Replacements in an antibody Fv against a Roadblock/LAMTOR2 domain-containing protein

The target is a Roadblock/LAMTOR2 domain-containing protein from Desulfurococcus, possibly a single domain of it: MSVVIVKMDRSGRVVDYTTNATRIDSRKFNTILSKAVDIARIQILAFERLGLHSVKNVSVETDEFTLMIGRGETGNLLVVTLKSEAEASA

The starting Fv, with its heavy chain (HC) and light chain (LC) each numbered sequentially: VH: QVQLQQPGAELVKPGASVKLSCKASGYPFRFYAMHWVKQRPGRGLEWIGRILAVSGYPKYNEKFKSKATLTVDKPSSTAYMQLSSLTSEDSAVYYCARNEMVSAGAMDYWGQGTTVTVSS VL: QAVVTQESALTTSPGETVTLTCRSSTGAVTTGHSANWVQEKPDHLFTGLIGGTSYRIPGVPARFSGSLIGNKAALTITGAQTEDEAIYFCALGLNSLWVFGGGTKLTVL

The predicted pose of the binder on its target:
Amino acid sequence: MSVVIVKMDRSGRVVDYTTNATRIDSRKFNTILSKAVDIARIQILAFERLGLHSVKNVSVETDEFTLMIGRGETGNLLVVTLKSEAEASA
Amino acid sequence: QVQLQQPGAELVKPGASVKLSCKASGYPFRFYAMHWVKQRPGRGLEWIGRILAVSGYPKYNEKFKSKATLTVDKPSSTAYMQLSSLTSEDSAVYYCARNEMVSAGAMDYWGQGTTVTVSS
Amino acid sequence: QAVVTQESALTTSPGETVTLTCRSSTGAVTTGHSANWVQEKPDHLFTGLIGGTSYRIPGVPARFSGSLIGNKAALTITGAQTEDEAIYFCALGLNSLWVFGGGTKLTVL
């Protein structure tokens, strides 16, 4: 199971990352990561504009990945979990 | 087909600044880091810092925090390093090197380097 | 700041197996250091070989492999070839900060 952890500051700017992914199509992975990061930024912006400061985390599940957004005082942590490629069918 | 294009040489005067470019092509620029590395004869390689193309967020070797400023321009897929207050100690070859965010931190492709000469 | 130490020079022959090592002054090298191996050939031609300790970059010949041996990162060339004559740098990363070793000049005779 491949996991990417993306660290964001309070404004949703990506400041660091780590991953255990070693054998995946780089194009497919970059597409999934792009979607996950953009979803996270949209969610963070929406909570700020709506004044929803008490939200601690958000979970988004798609057919391709699971995204968990953890919010804290100094920034946000994104945990992007890729769905198994061995279980994929057409 | 991945290429990192750097100008070959820059001649600059002490006390001036220079902005070095590294134009990337042949890959999706957004989710890669760009590293900058200094090479002087007999002194090996020094890591200056890296910048994340997705966000423009830099991280620096403490030694270079007051010397180097890293930026990116996503539309042109170009990374930049500005060196300020140049001295003879800044005469070196400067490389950019790509780091894939999804492949265990490999610095796989390198530019050919820009030779900076600071002459009085 | 850590000092990263490599052999200054090694000599091998075509067909022989040679191992280059990379040591940190601060302790054992672990997978958390994400050891990188980079080859420098004449005219400042740098090419990445290994990242993340043992990940062979696509296009790099299979004779190159990376590992941890004891407390060090290691680059092994199994069946060295004359074109492998080059300078090899390791880089160790920790907390997203990187340090390069001094480089090993490999001669293949």

Every structure and outcome here is a computed prediction, not a laboratory measurement.

1. Problem: The first variant is HC Ser55Gly + Gly56Pro + Pro58Asp, in CDR-H2. Ser55 and Gly56 hydrogen-bond through their backbones to target Arg13, and Ser55 also rests on target Val14 and bonds to its backbone. Pro58 has no steady contact. Is the predicted binding stronger or weaker than that of the reference, the best design so far? Solution: Much weaker, so the starting design remains the reference. No reliable pose emerges. Losing the serine hydroxyl and putting rigid proline in place of glycine may disrupt the turn that meets the target.

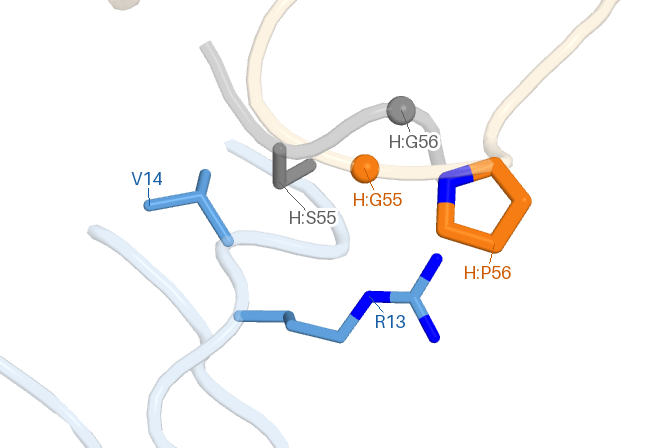
HC Ser55Gly + Gly56Pro near target Arg13 and Val14, with old side chains gray, new ones orange and target residues blue. The close-ups each come from a single predicted structure, whose polar contacts are dashed; only those that persist from model to model count as bonds in the text.

2. Problem: In CDR-H3, HC Val102 lies against target Phe29, while Ser103 grazes target Ala21 and Ser26. Does HC Val102Thr + Ser103Asp hurt predicted binding? Solution: Yes, badly, and the variant is dropped. Its placement is uncertain, but a hydroxyl and a charge plausibly suit the neighborhood of a nonpolar ring poorly.

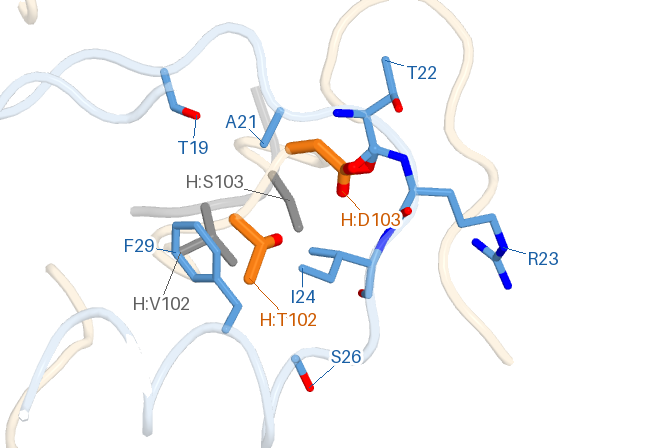
HC Val102Thr + Ser103Asp near target Ala21, Ser26 and Phe29.

3. Problem: HC Phe31, in CDR-H1, covers Leu33, Ser34 and Val37 on the target helix. HC Arg50, in CDR-H2, forms a salt bridge with target Asp16. With HC Phe31Leu + Arg50Asn, should we expect improvement? Solution: No, expect a steep decline. The variant has no dependable pose and is discarded. Leucine offers less surface and asparagine no charge, so either could be responsible.

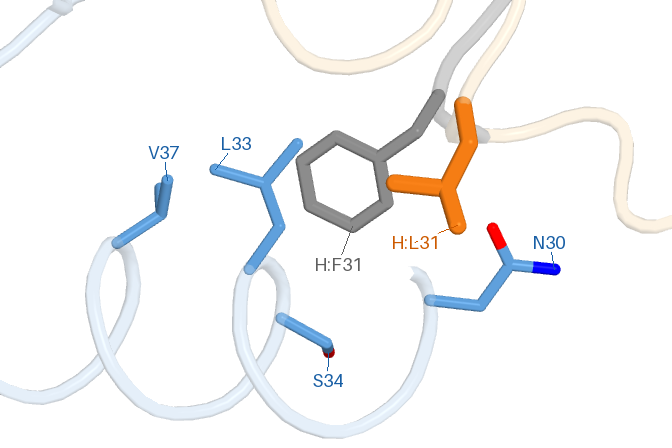
HC Phe31Leu near target Asn30, Leu33, Ser34 and Val37.

4. Problem: HC Val54, in CDR-H2, touches target Val14, and LC Ser96, in CDR-L3, hydrogen-bonds to target Asp16. Is HC Val54Ile + LC Ser96Thr a predicted gain, loss or wash? Solution: A loss, and the reference stands. Each replacement adds just one carbon, which might crowd a close fit, but no trustworthy pose is available to explain the result.

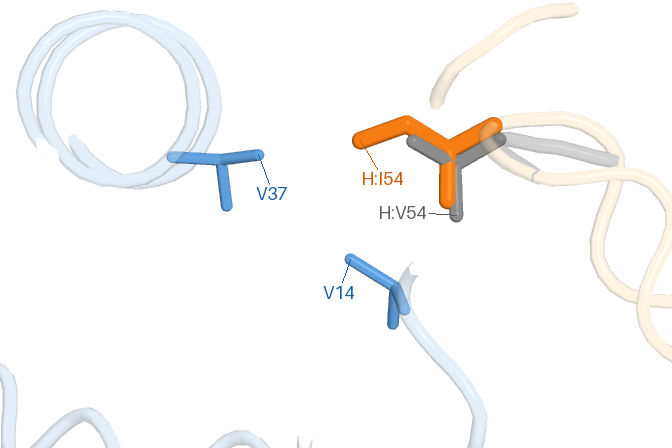
HC Val54Ile near target Val14 and Val37.

5. Problem: HC Arg30, in CDR-H1, hydrogen-bonds to target Ser34 and pairs with target Asp38. HC Val102 touches target Phe29. Is HC Arg30Gln + Val102Tyr a good or bad idea for modelled binding? Solution: A good idea: predicted affinity rises, and this becomes the reference. Tyr102 reaches target Val4, Val6, Tyr17, Phe29 and Leu33, and its backbone bonds to target Thr19. Gln30 makes no lasting contact, HC Phe31 moves from target Leu33 and Ser34 to Asn30, and HC Leu52 leaves target Tyr17. The large ring probably fills a hydrophobic patch well enough to outweigh these losses, though it is not tested alone.

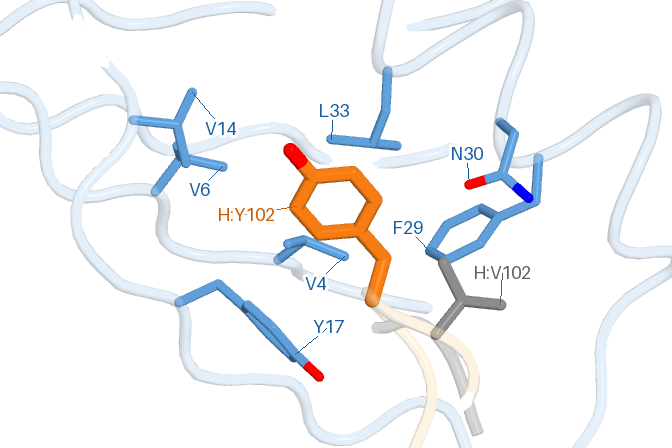
HC Val102Tyr among target Val4, Val6, Tyr17, Phe29 and Leu33.

6. Problem: HC Ser55 holds target Val14, Tyr102 fills the patch around target Phe29, and Ser103 skims target Tyr17, Thr19, Ala21 and Phe29. Is HC Ser55Asp + Tyr102Val + Ser103Asp predicted to bind more strongly or more weakly than the reference? Solution: Far more weakly, so it is set aside. The pose is unresolved. Removing the ring while placing two charges near nonpolar groups is a likely cause.

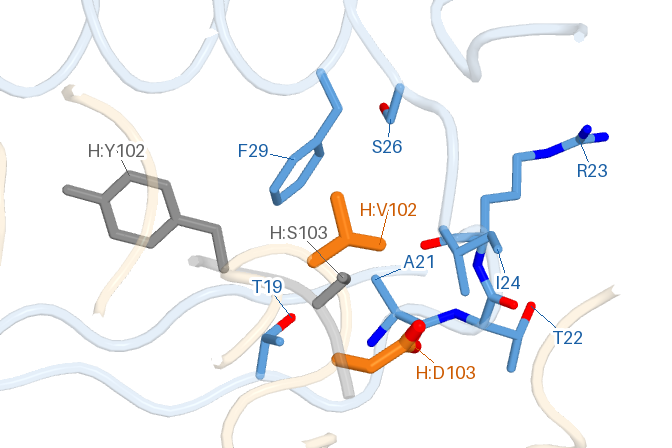
HC Tyr102Val + Ser103Asp near target Thr19, Ala21 and Phe29.

7. Problem: HC Leu52, in CDR-H2, sits against target Val14 and Val15, and HC Ser55 bonds to the backbone of that same Val14. LC Tyr55, in CDR-L2, has no regular partner. Does HC Leu52Arg + HC Ser55Ala + LC Tyr55Ile hurt predicted binding? Solution: Yes, severely, and the reference is unchanged. No clear pose forms. Arginine may fit poorly against two valines, and alanine lacks the serine's hydrogen-bonding hydroxyl.

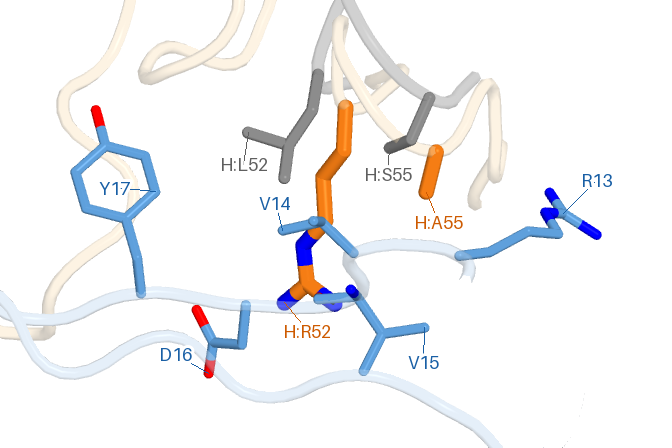
HC Leu52Arg + Ser55Ala beside target Arg13 through Tyr17.

8. Problem: HC Glu100, in CDR-H3, brushes target Tyr17, Ser26 and Asn30. HC Tyr102 occupies the hydrophobic patch, and LC Tyr55 has no steady contact. Should we expect HC Glu100Asp + HC Tyr102Gln + LC Tyr55Phe to improve binding? Solution: No, expect a decline, so the reference stays. The pose shifts: Gln102 meets target Ala21, Ile24 and Phe29 and bonds to the Ile24 backbone, while Asp100 holds nothing. LC Phe55 picks up target Thr22 and HC Val54 touches target Val14, but HC Ala104 loses a backbone bond with target Ala21. The new contacts apparently cannot make up for the ring's packing.

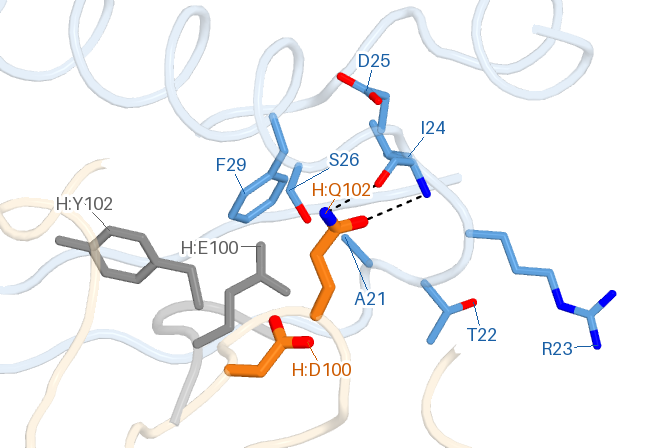
HC Tyr102Gln + Glu100Asp near target Ala21, Ile24, Ser26 and Phe29, with the old binder laid onto the new pose.

9. Problem: HC Phe31 now rests on target Asn30, and LC Ser96 hydrogen-bonds to target Asp16. Is HC Phe31Leu + LC Ser96Arg a gain, loss or wash in the prediction? Solution: A loss, and neither replacement is kept. Leu31 still touches target Asn30 and Arg96 forms a salt bridge with target Asp16, but HC Tyr102 loses its backbone bond to target Thr19. The smaller leucine or the bulkier arginine may unsettle the fit, so a new salt bridge does not guarantee a gain.

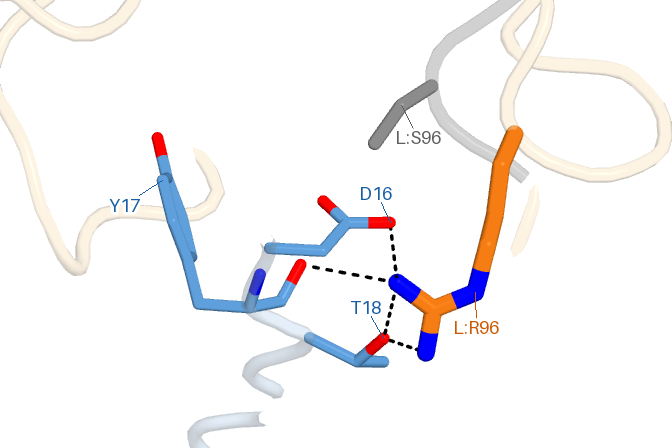
LC Ser96Arg near target Asp16, Tyr17 and Thr18.

10. Problem: HC Phe31 contacts target Asn30, HC Ser55 holds target Val14, and LC Tyr55 has no stable partner. Is HC Phe31Arg + HC Ser55Gly + LC Tyr55Arg good or bad for predicted binding? Solution: Bad: it drops sharply, and the variant is abandoned. With no credible pose, the cause is open. The serine's hydrogen bond may be missed, or the added positive charges may be repelled by target arginines such as Arg23.

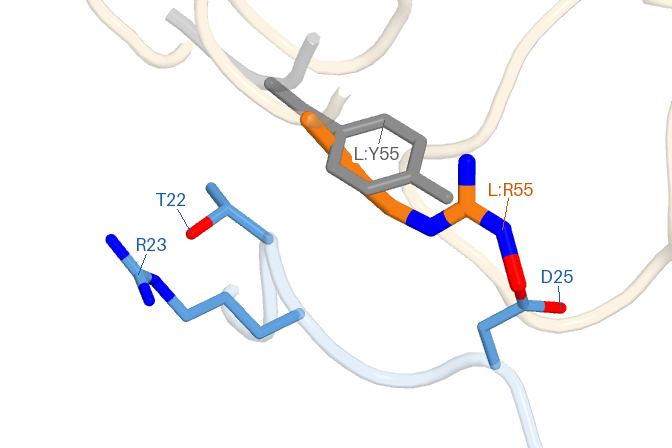
LC Tyr55Arg near target Thr22, Arg23 and Asp25.

11. Problem: HC Leu52 lies on target Val14 and Val15, HC Lys59 in CDR-H2 forms a salt bridge with target Asp16, and HC Tyr102 spans the hydrophobic patch. Is HC Leu52Tyr + Lys59Thr + Tyr102Leu a stronger or weaker predicted binder than the reference? Solution: Much weaker, and it goes no further. Its position cannot be pinned down. Crowding at 52, a lost charge pair at 59 and less packing at 102 could all contribute.

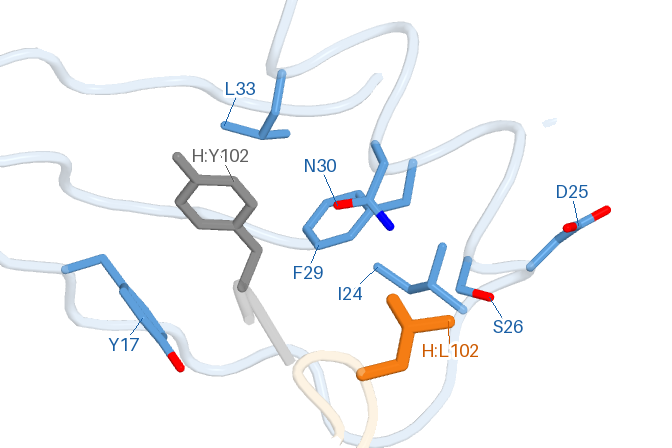
HC Tyr102Leu near target Tyr17, Phe29 and Leu33, with the variant laid onto the earlier pose.

12. Problem: HC Phe31 touches target Asn30, and HC Tyr57, in CDR-H2, leans on target Arg13 and Val15. Does HC Phe31Ile + Tyr57Ser hurt modelled binding? Solution: Yes, greatly, so both rings stay. No settled pose is found. The smaller side chains presumably cover less of the target, with serine in particular unable to replace a ring.

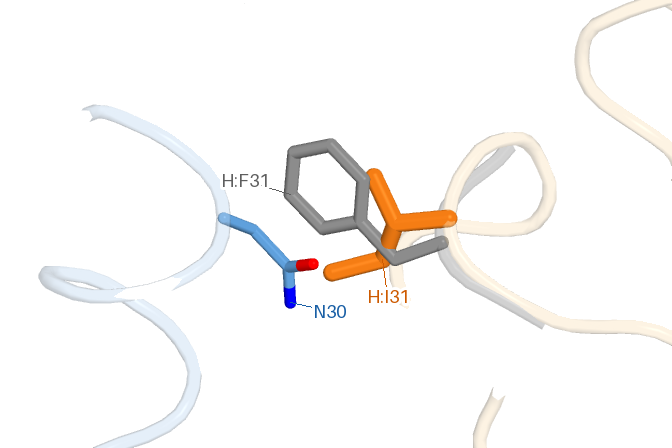
HC Phe31Ile near target Asn30, with the variant laid onto the earlier pose.

13. Problem: HC Ser55 bonds to the backbone of target Val14, and HC Tyr102 nestles among target Val4, Val6, Tyr17, Phe29 and Leu33. With HC Ser55Glu + Tyr102Thr, should we expect improvement? Solution: No, expect a large decline, leaving the reference in place. The pose is unreliable. Glutamate cannot donate a side-chain hydrogen bond as serine does, and threonine is probably too small for the patch.

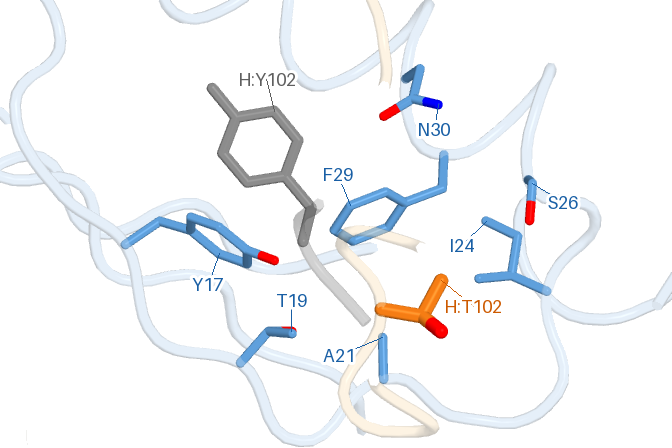
HC Tyr102Thr near target Tyr17, Thr19 and Phe29.

14. Problem: In the reference, HC Val54 has no consistent contact, and HC Asn99, in CDR-H3, only grazes target Tyr17. Is HC Val54Ala + Asn99Gly a predicted gain, loss or wash? Solution: A heavy loss, with no convincing pose, and the variant is dropped. Such sparse contacts do not explain it. These residues may support the shapes of their loops, which glycine especially could loosen.

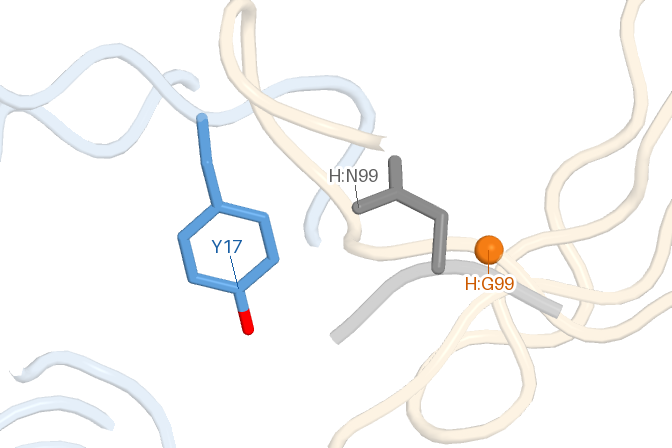
HC Asn99Gly near target Tyr17.

15. Problem: Neither HC Gln30 nor HC Gly105, in CDR-H3, contacts the target steadily. Is HC Gln30Arg + Gly105Asn a good or bad idea for predicted binding? Solution: A good idea: modelled affinity rises, and this is the new reference. Asn105 hydrogen-bonds to target Tyr17, and HC Ser103 now packs against target Phe29. The restored Arg30 has no steady partner, so the asparagine seems the likelier contributor, although the two are not separated.

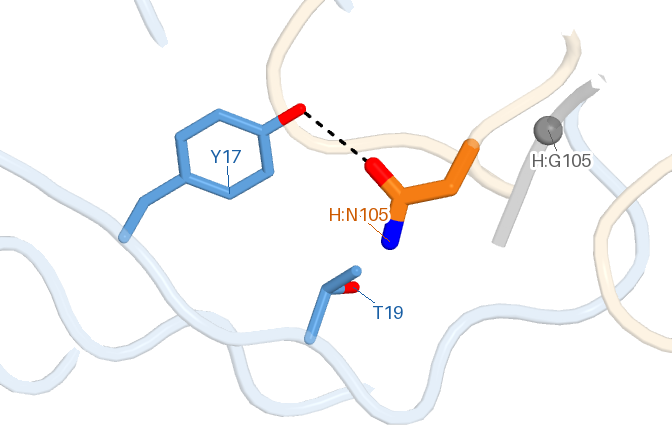
HC Gly105Asn near target Tyr17 and Thr19.

16. Problem: HC Tyr102 now contacts target Val4, Val6, Tyr17 and Leu33 and bonds to target Thr19, while Ser103 lies against target Ile24 and Phe29. Is HC Tyr102Thr + Ser103Asp a stronger or weaker predicted binder than the reference? Solution: Far weaker, and it is discarded. As with the same pair in variant 2, no firm pose appears. Threonine gives up the ring's surface, and burying aspartate against nonpolar side chains is probably costly.

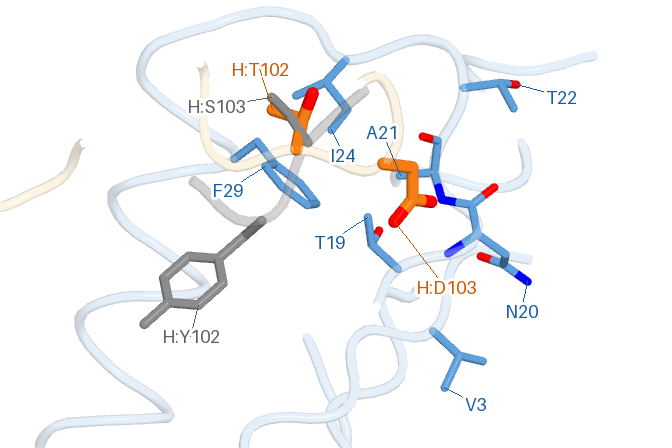
HC Tyr102Thr + Ser103Asp near target Thr19, Ile24 and Phe29, with the variant laid onto the earlier pose.

17. Problem: HC Pro28 and Tyr32, in CDR-H1, and LC Ser34, in CDR-L1, all lack steady target contacts. Does HC Pro28Tyr + HC Tyr32Leu + LC Ser34Asn hurt predicted binding? Solution: No, it helps, and all three enter the reference. Tyr28 lies along target Ser26, Arg27 and Asn30 and hydrogen-bonds to Arg27. HC Arg30 regains target Ser34 and Asp38, HC Phe31 moves from target Asn30 back to Leu33, and HC Glu100 lets go of target Asn30. The new ring may seat CDR-H1 better on the helix. HC Leu32 and LC Asn34 make no steady contacts but could act indirectly.

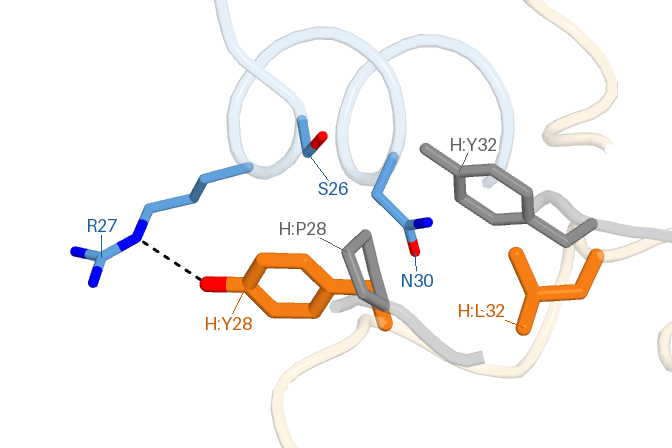
HC Pro28Tyr + Tyr32Leu near target Ser26, Arg27 and Asn30, with the old binder laid onto the new pose.

18. Problem: HC Tyr28 holds target Ser26, Arg27 and Asn30, and HC Phe31 covers target Leu33, Ser34 and Val37. Should we expect HC Tyr28Arg + Phe31Tyr to improve binding? Solution: No, expect a steep decline, so the reference stands. Arg28 keeps only target Asn30. Tyr31 gains a hydrogen bond to target Ser34 but loses Val37, and HC Arg30 comes close to the like-charged target Arg41. Reduced packing and charge repulsion probably outweigh the new bond.

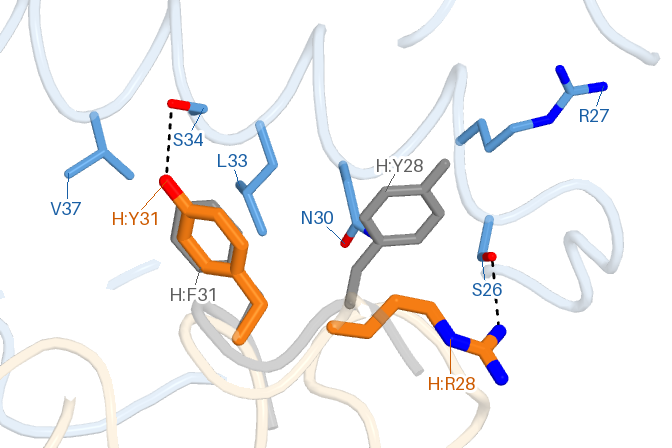
HC Phe31Tyr + Tyr28Arg along target Ser26, Arg27, Asn30, Leu33, Ser34 and Val37.

The best design is variant 17, predicted to bind far better than the start and with a confidently modelled interface. It carries HC Pro28Tyr + Tyr32Leu + Val102Tyr + Gly105Asn and LC Ser34Asn.

Its sequence: VH: QVQLQQPGAELVKPGASVKLSCKASGYYFRFLAMHWVKQRPGRGLEWIGRILAVSGYPKYNEKFKSKATLTVDKPSSTAYMQLSSLTSEDSAVYYCARNEMYSANAMDYWGQGTTVTVSS VL: QAVVTQESALTTSPGETVTLTCRSSTGAVTTGHNANWVQEKPDHLFTGLIGGTSYRIPGVPARFSGSLIGNKAALTITGAQTEDEAIYFCALGLNSLWVFGGGTKLTVL

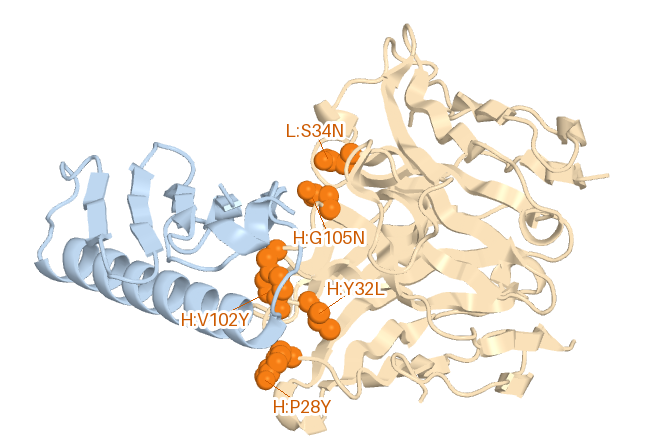
The whole final complex, with the target pale blue, the binder pale orange and side chains that differ from the start as orange spheres.

Along the target helix, the predictions favor aromatic rings: tyrosine at HC 28 beside target Arg27, phenylalanine at HC 31 over target Leu33 and Val37, and tyrosine at HC 102. That last ring ends up against target Ser26, Phe29 and Asn30, so its exact seat varies between models. Arginine at HC 30 complements target Asp38, although variant 5 improves without it.

Around target Arg13 to Tyr17, they favor keeping nonpolar HC Leu52, Val54 and Met101, aromatic HC Tyr57, and the small HC Ser55 and Gly56 with their hydrogen bonds. HC Lys59 and LC Ser96 supply a positive charge and a hydroxyl for target Asp16, HC Arg50 bonds to the target Val15 backbone, and HC Asn99 bonds to target Tyr17. HC Asn105 arrives with a predicted gain, but its bond to that tyrosine is not seen in the final model.

The predictions disfavor smaller side chains at HC 102, aspartate at HC 103, replacing HC Phe31 or Ser55, and trading close packing for an extra polar contact. Every variant combines replacements, so each of these preferences is an inference.